# Reading a nanobody interface on a DUF551 domain

The surface covered by this nanobody (VHH) is a patchwork of strands and loops on a DUF551 domain-containing protein from Pseudomonadota. It offers exposed aromatic rings, a hydrophobic patch and several charged side chains. All structures and binding effects described here were predicted by computation, and none was measured.

Target sequence: MSEWQPIDTAPLDGTMVDLWVVAVPRYNAYFEKYFTDGDDQRLTDCIFEDDQWKHWTEIGDHEYDPHHEPIGDCFKPTHWMPLPEPPQ

Starting nanobody: QVQLVESGGGLVQAGDSLRVSCAGSGFPIEYFSLGWFRQAPGKEREFVASISIDGRIRYADSVRGRFTISRDNAESMMYLQMNSLKPEDTAVYYCAADPRFLGFFYREESFDYWGQGTQVTVSS

Numbering runs sequentially along each chain and follows no antibody scheme. In the starting model, CDR1 lay against target Y30, CDR2 residue D54 formed a salt bridge with target R26, and CDR3 stretched from target F31 to the patch around L43 and F75. Each candidate was made from the working design, the best so far, and compared with it. Changes always refer to the binder.

## 1. P99L+L102F

In CDR3, P99 rested against target F31 and F35 and made a backbone hydrogen bond to target N28, while L102 grazed target D37. Scoring P99L+L102F suggested much poorer binding. No reliable pose emerged, and the pair was dropped. Losing proline's rigidity may have loosened the loop, but the two changes were not separated.

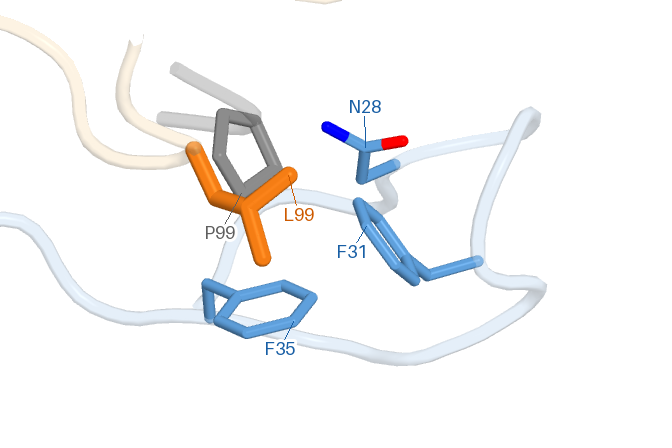
P99L beside target N28, F31 and F35, with the old side chain gray, the new one orange and target residues blue. Only one of the repeated predictions is pictured each time, with dashes for its possible hydrogen bonds; only those that persist from model to model count as bonds in the text.

## 2. Y31F

Y31 in CDR1 lay against target A29 and Y30, with a backbone hydrogen bond to target N28. With Y31F in place, the target was predicted to be engaged about as well as before. Phenylalanine kept all these contacts, suggesting that the hydroxyl added little. The working design retained tyrosine.

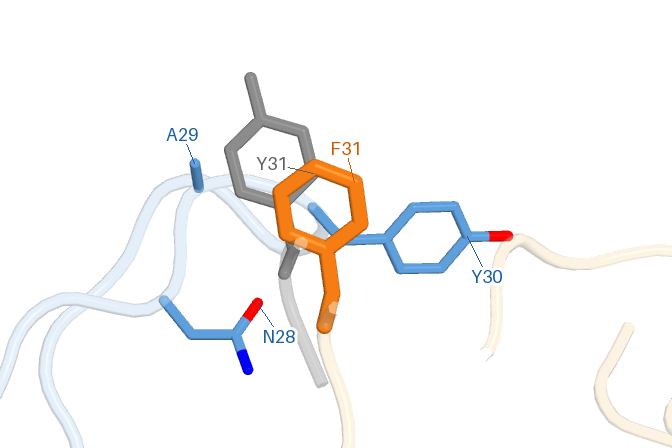
Y31F beside target N28, A29 and Y30.

## 3. P99S

This candidate changed only P99, the proline against target F31 and F35. P99S was likely very detrimental to binding and was discarded. The binder could not be placed with confidence. Since the leucine-containing candidate had also fared badly, proline probably supplied both a fitting nonpolar ring and a constrained backbone.

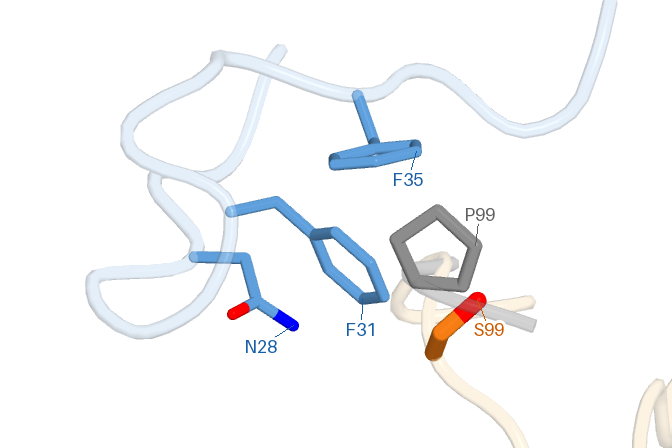
P99S beside target N28, F31 and F35.

## 4. F101W

The ring of CDR3 residue F101 leaned on target R26, a pairing that can allow cation–π attraction. F101W was expected to leave the complex about as stable. Tryptophan kept that contact and also reached target C74, apparently to no net benefit, so it was not adopted.

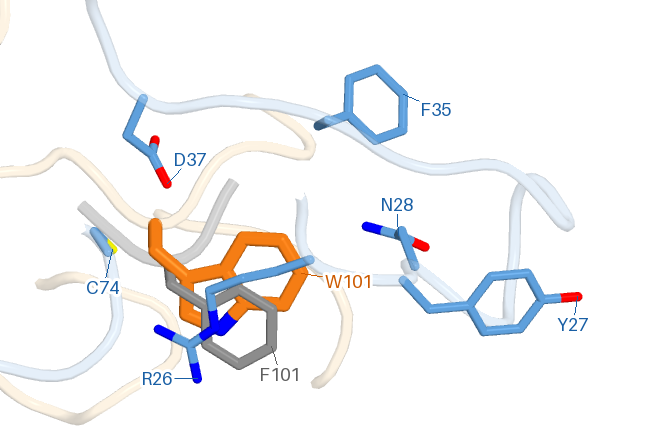
F101W near target R26, D37 and C74.

## 5. R58G

R58 in CDR2 made only glancing contact with target E69. With R58G, the binder was predicted to bind better, and this became the working design.

Glycine itself only brushed target I59 and G60, but other binder residues gained contacts. Framework F47 met target I59, Y59 formed a backbone-to-backbone hydrogen bond with target G60, and R64 bonded to the backbone of target E58. Removing a long side chain probably let this stretch of the target settle closer.

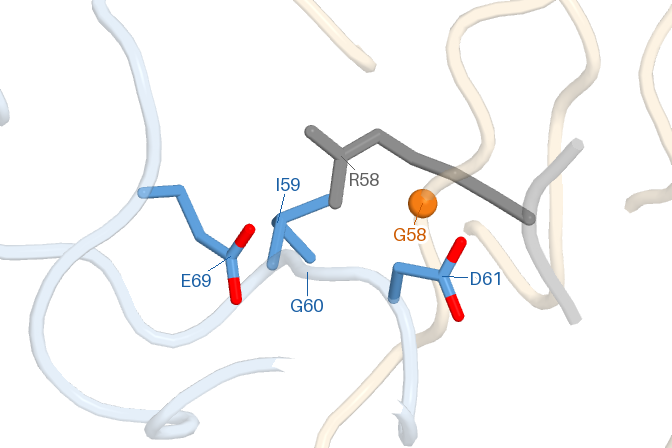
R58G near target I59, G60, D61 and E69.

## 6. G26S+L102I

G26 in CDR1 skimmed target Y30, and L102 lightly touched target D37 and C74. Scoring G26S+L102I suggested poorer binding, so neither was kept. Serine made no lasting contact, isoleucine touched the same residues as leucine, and the three contacts gained with R58G disappeared. Either change could have altered a loop's shape.

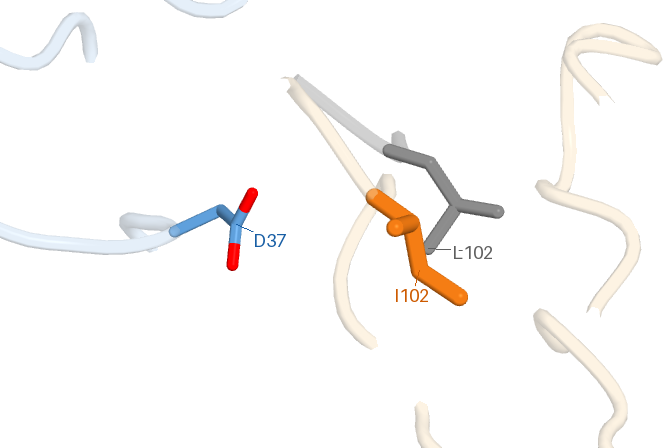
L102I beside target D37.

## 7. F101S+F104M

Two CDR3 rings were replaced: F101, against target R26, and F104, against target L43, H55, I71 and F75. With F101S+F104M in place, predicted engagement was far worse. The pair gave no trustworthy pose and was rejected. Losing two broad packing surfaces is a plausible cause, though their shares are unknown.

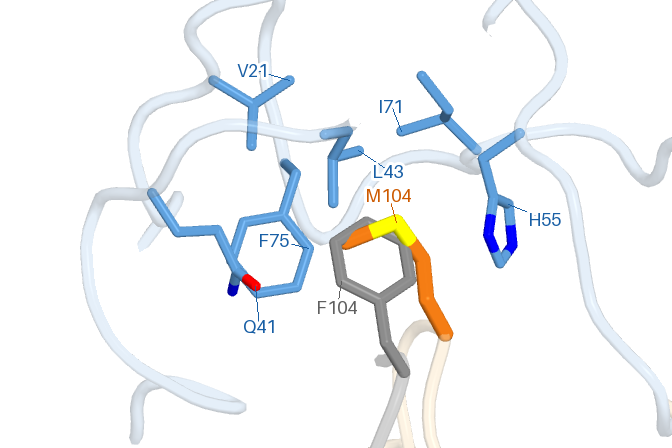
F104M among target V21, Q41, L43, H55, I71 and F75.

## 8. G103S

G103 in CDR3 touched the target through a backbone hydrogen bond to D37. G103S was likely beneficial for binding and joined the working design.

Serine kept that bond, added a side-chain hydrogen bond to target D37 and contacted target F75. The loop also rearranged: binder F105 took over target L43 and H55 from F104, which moved to target I59. A small hydroxyl suits a carboxylate partner, and the gain may have reflected both this bond and the new loop arrangement.

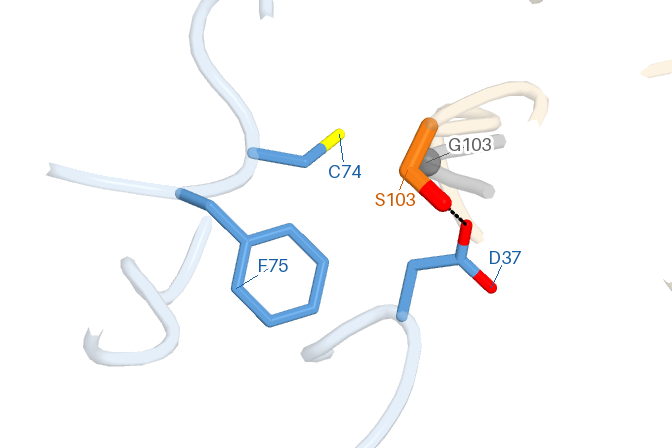
G103S beside target D37, C74 and F75.

## 9. F104N+Y113M

F104 now lay against target I59, with a backbone hydrogen bond to target T57. Y113, at the end of CDR3, just brushed target F31. F104N+Y113M was expected to strengthen the complex, and both changes were carried forward.

Asparagine preserved both contacts and added a hydrogen bond to target E69, which also gained a salt bridge with binder R56. Methionine had no persistent contact. Binder D61 came close to target E58, a pairing of like charges. The polar network at E69 plausibly outweighed this, but neither change was tested alone.

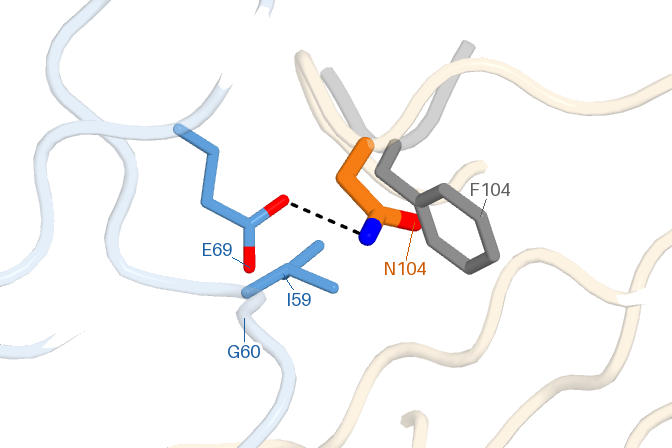
F104N beside target I59, G60 and E69.

## 10. F101W+L102I

F101 still leaned on target R26, with L102 at the fringe of target D37 and C74. With F101W+L102I, the binder was predicted to bind far worse. No dependable pose was found, and the pair was set aside. A larger ring beside a β-branched residue may have strained CDR3, although this candidate could not assign the cause.

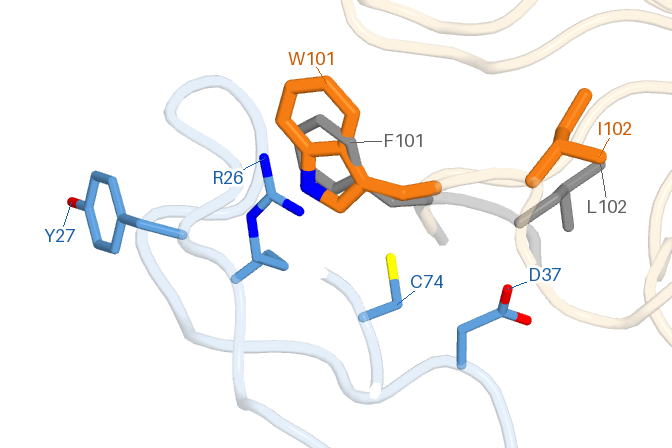
F101W+L102I near target R26, Y27, D37 and C74.

## 11. I57N

I57 in CDR2 rested against target D61. Scoring I57N suggested much poorer binding, and isoleucine stayed. Asparagine made no stable contact, binder R56 lost its bonds to target E69 and the P70 backbone, and binder F47 left target I59. Isoleucine's nonpolar bulk probably helped position CDR2, even beside an acidic partner.

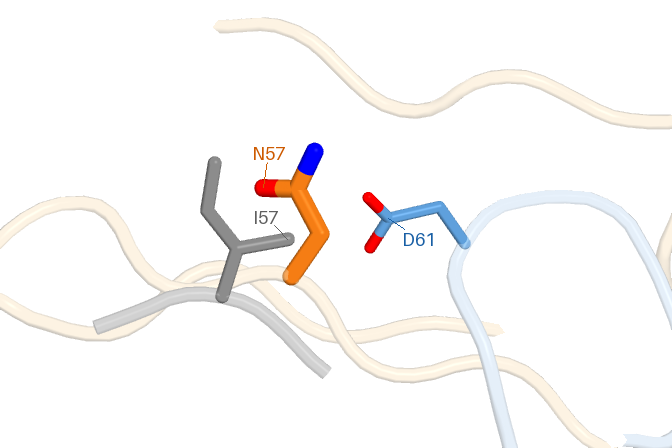
I57N beside target D61.

## 12. S103G+N104F

These changes restored two starting residues. S103 had been bonded to target D37, and N104 to target T57 and E69. With S103G+N104F in place, the target was predicted to be engaged less well, so the working design stood.

Phenylalanine returned to target L43, H55 and F75, while binder F105 shifted toward target I59. The side-chain bonds from both changed positions vanished, as did the salt bridges from binder R56 to target E69 and binder R100 to target D37. Restored ring packing apparently could not repay these polar losses.

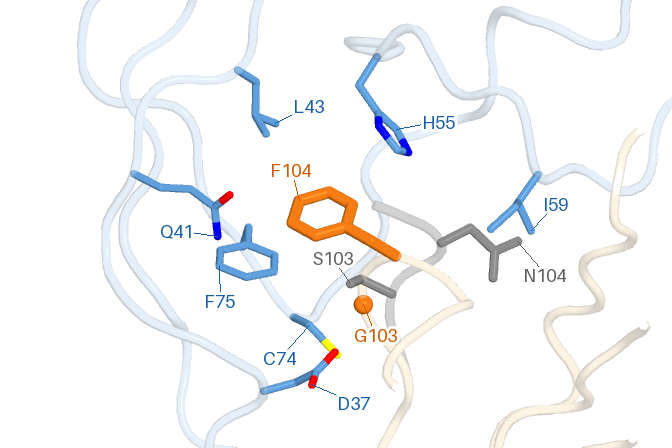
S103G+N104F near target D37, L43, H55, I59 and F75.

## 13. F101W

The ring against target R26 was again enlarged alone, now in a design with a rearranged CDR3. F101W was likely very detrimental here and was rejected. Tryptophan still touched target R26, but the salt bridges from binder D54 to target R26 and binder R56 to target E69 were lost. The same change had been neutral in candidate 4, suggesting that the newer interface had less room for it.

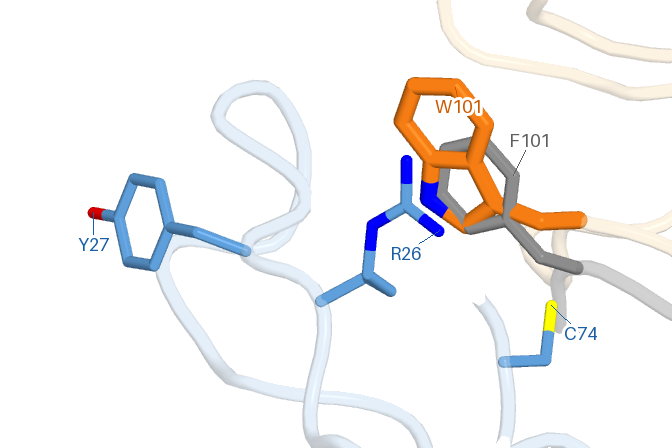
F101W beside target R26, Y27 and C74.

## 14. P28M

P28 in CDR1 sat against the ring of target Y30. P28M was expected to weaken the complex greatly and was not kept. The model gave no credible placement. Proline stacks well on aromatic rings and restrains its loop, and flexible methionine probably did neither as well.

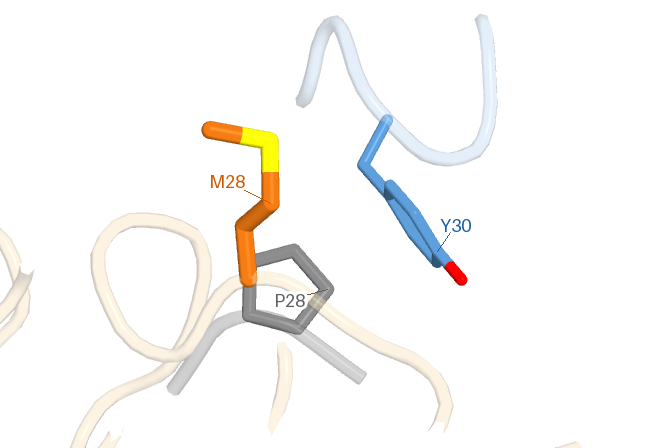
P28M beside target Y30.

## 15. Y31H

Y31 still covered target A29 and Y30 and bonded through its backbone to target N28. With Y31H, the binder was predicted to bind far worse. The pose became uncertain, and tyrosine was retained. Given the earlier tolerance of phenylalanine, this position seemed to prefer a six-membered, largely nonpolar ring to a smaller, polar one.

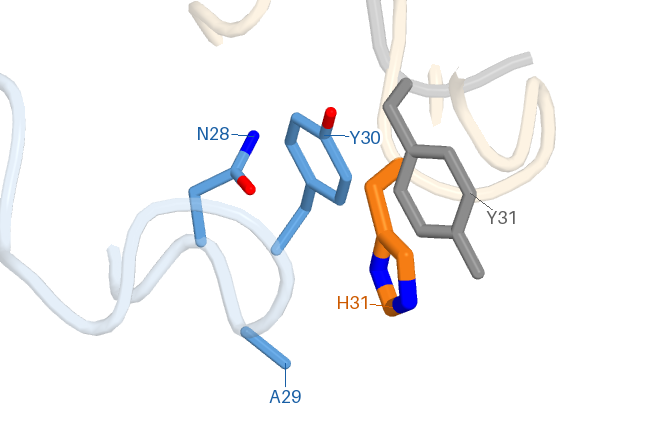
Y31H beside target N28, A29 and Y30.

## 16. F105L

F105 in CDR3 occupied the patch formed by target Q41, L43, H55, I71 and F75. Scoring F105L suggested much poorer binding, and it was discarded. The binder shifted, leucine found no steady partner, and binder F47 and R56 lost contacts. Leucine was probably too small to anchor the loop there.

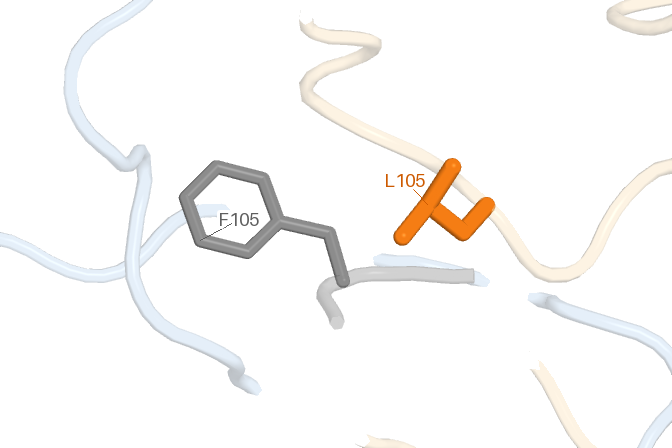
F105L, with the old binder laid onto the new pose and no target residue close enough to be drawn.

## 17. I53N+S103Y

I53 in CDR2 lay at the edge of target N28, while S103 bonded to target D37 and touched target F75. With I53N+S103Y in place, predicted engagement was far worse. No convincing pose remained, and both were dropped. Tyrosine may have crowded the space that serine fitted, but a contribution from I53N could not be excluded.

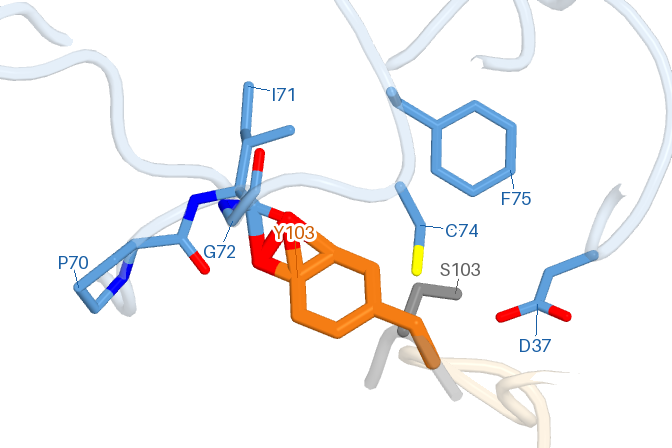
S103Y near target D37, I71, C74 and F75.

## 18. F105I

The ring in the hydrophobic patch, F105, was this time replaced by isoleucine. F105I was likely very detrimental to binding and was not adopted. Isoleucine still reached target L43, H55, I71 and F75 but missed Q41, and binder F47 and R56 again lost contacts. Both aliphatic replacements thus pointed to a need for phenylalanine's size and flat shape.

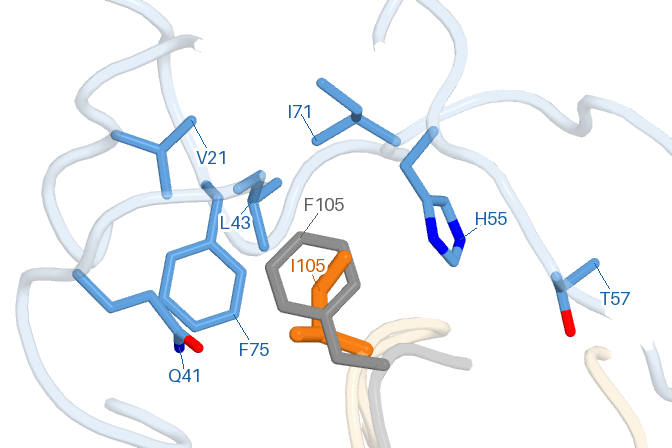
F105I among target Q41, L43, H55, I71 and F75.

## 19. S103G

S103, with its backbone and side-chain bonds to target D37, was reverted alone. S103G was expected to weaken the complex greatly, and serine stayed. No pose could be assigned confidently. The penalty exceeded that of candidate 12, perhaps because phenylalanine at 104 could occupy the hydrophobic patch in a glycine-containing loop, an option that asparagine lacked.

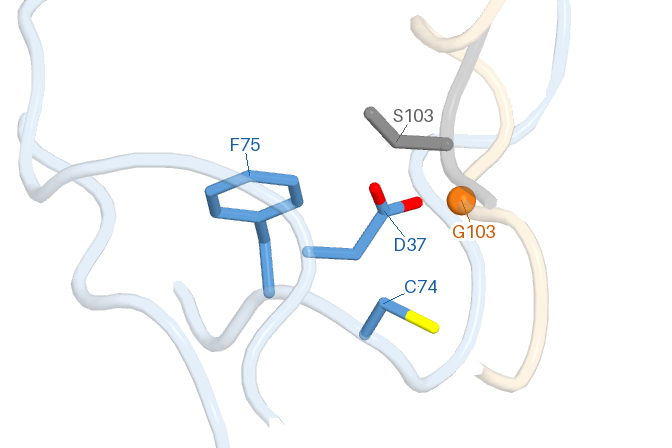
S103G beside target D37, C74 and F75.

## What this target wants from a binder

The best design was candidate 9, carrying R58G+G103S+F104N+Y113M. It was predicted to bind far better than the starting nanobody, with a confidently modelled interface.

Final nanobody: QVQLVESGGGLVQAGDSLRVSCAGSGFPIEYFSLGWFRQAPGKEREFVASISIDGRIGYADSVRGRFTISRDNAESMMYLQMNSLKPEDTAVYYCAADPRFLSNFYREESFDMWGQGTQVTVSS

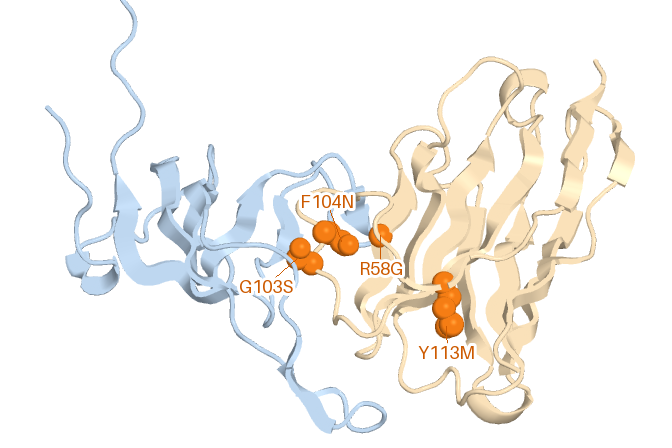
The final complex, with the target pale blue, the binder pale orange and side chains that differ from the start as orange spheres.

The predictions favored rings against the target's aromatic and hydrophobic surfaces: binder P28 on target Y30, tyrosine or phenylalanine at binder 31 beside it, P99 against target F31 and F35, and F105 in the patch around target L43, H55, I71 and F75. Phenylalanine was the safer choice at binder 101, against target R26.

Polar contacts complemented this packing. The favored design placed a small hydrogen-bond donor, S103, at target D37, and N104 at target E69, although the latter's benefit was seen only together with Y113M. Binder D54, R56 and R100 formed salt bridges with target R26, E69 and D37, respectively. In CDR2, the predictions favored nonpolar isoleucine at 57 and glycine at 58, beside target I59 to D61.

They disfavored replacing either proline, putting histidine at 31 or asparagine at 57, and trading F105 for an aliphatic side chain. Once CDR3 had rearranged, they also disfavored tryptophan at 101 and glycine at 103, so a residue tolerated in an earlier design could not be assumed to suit a later one.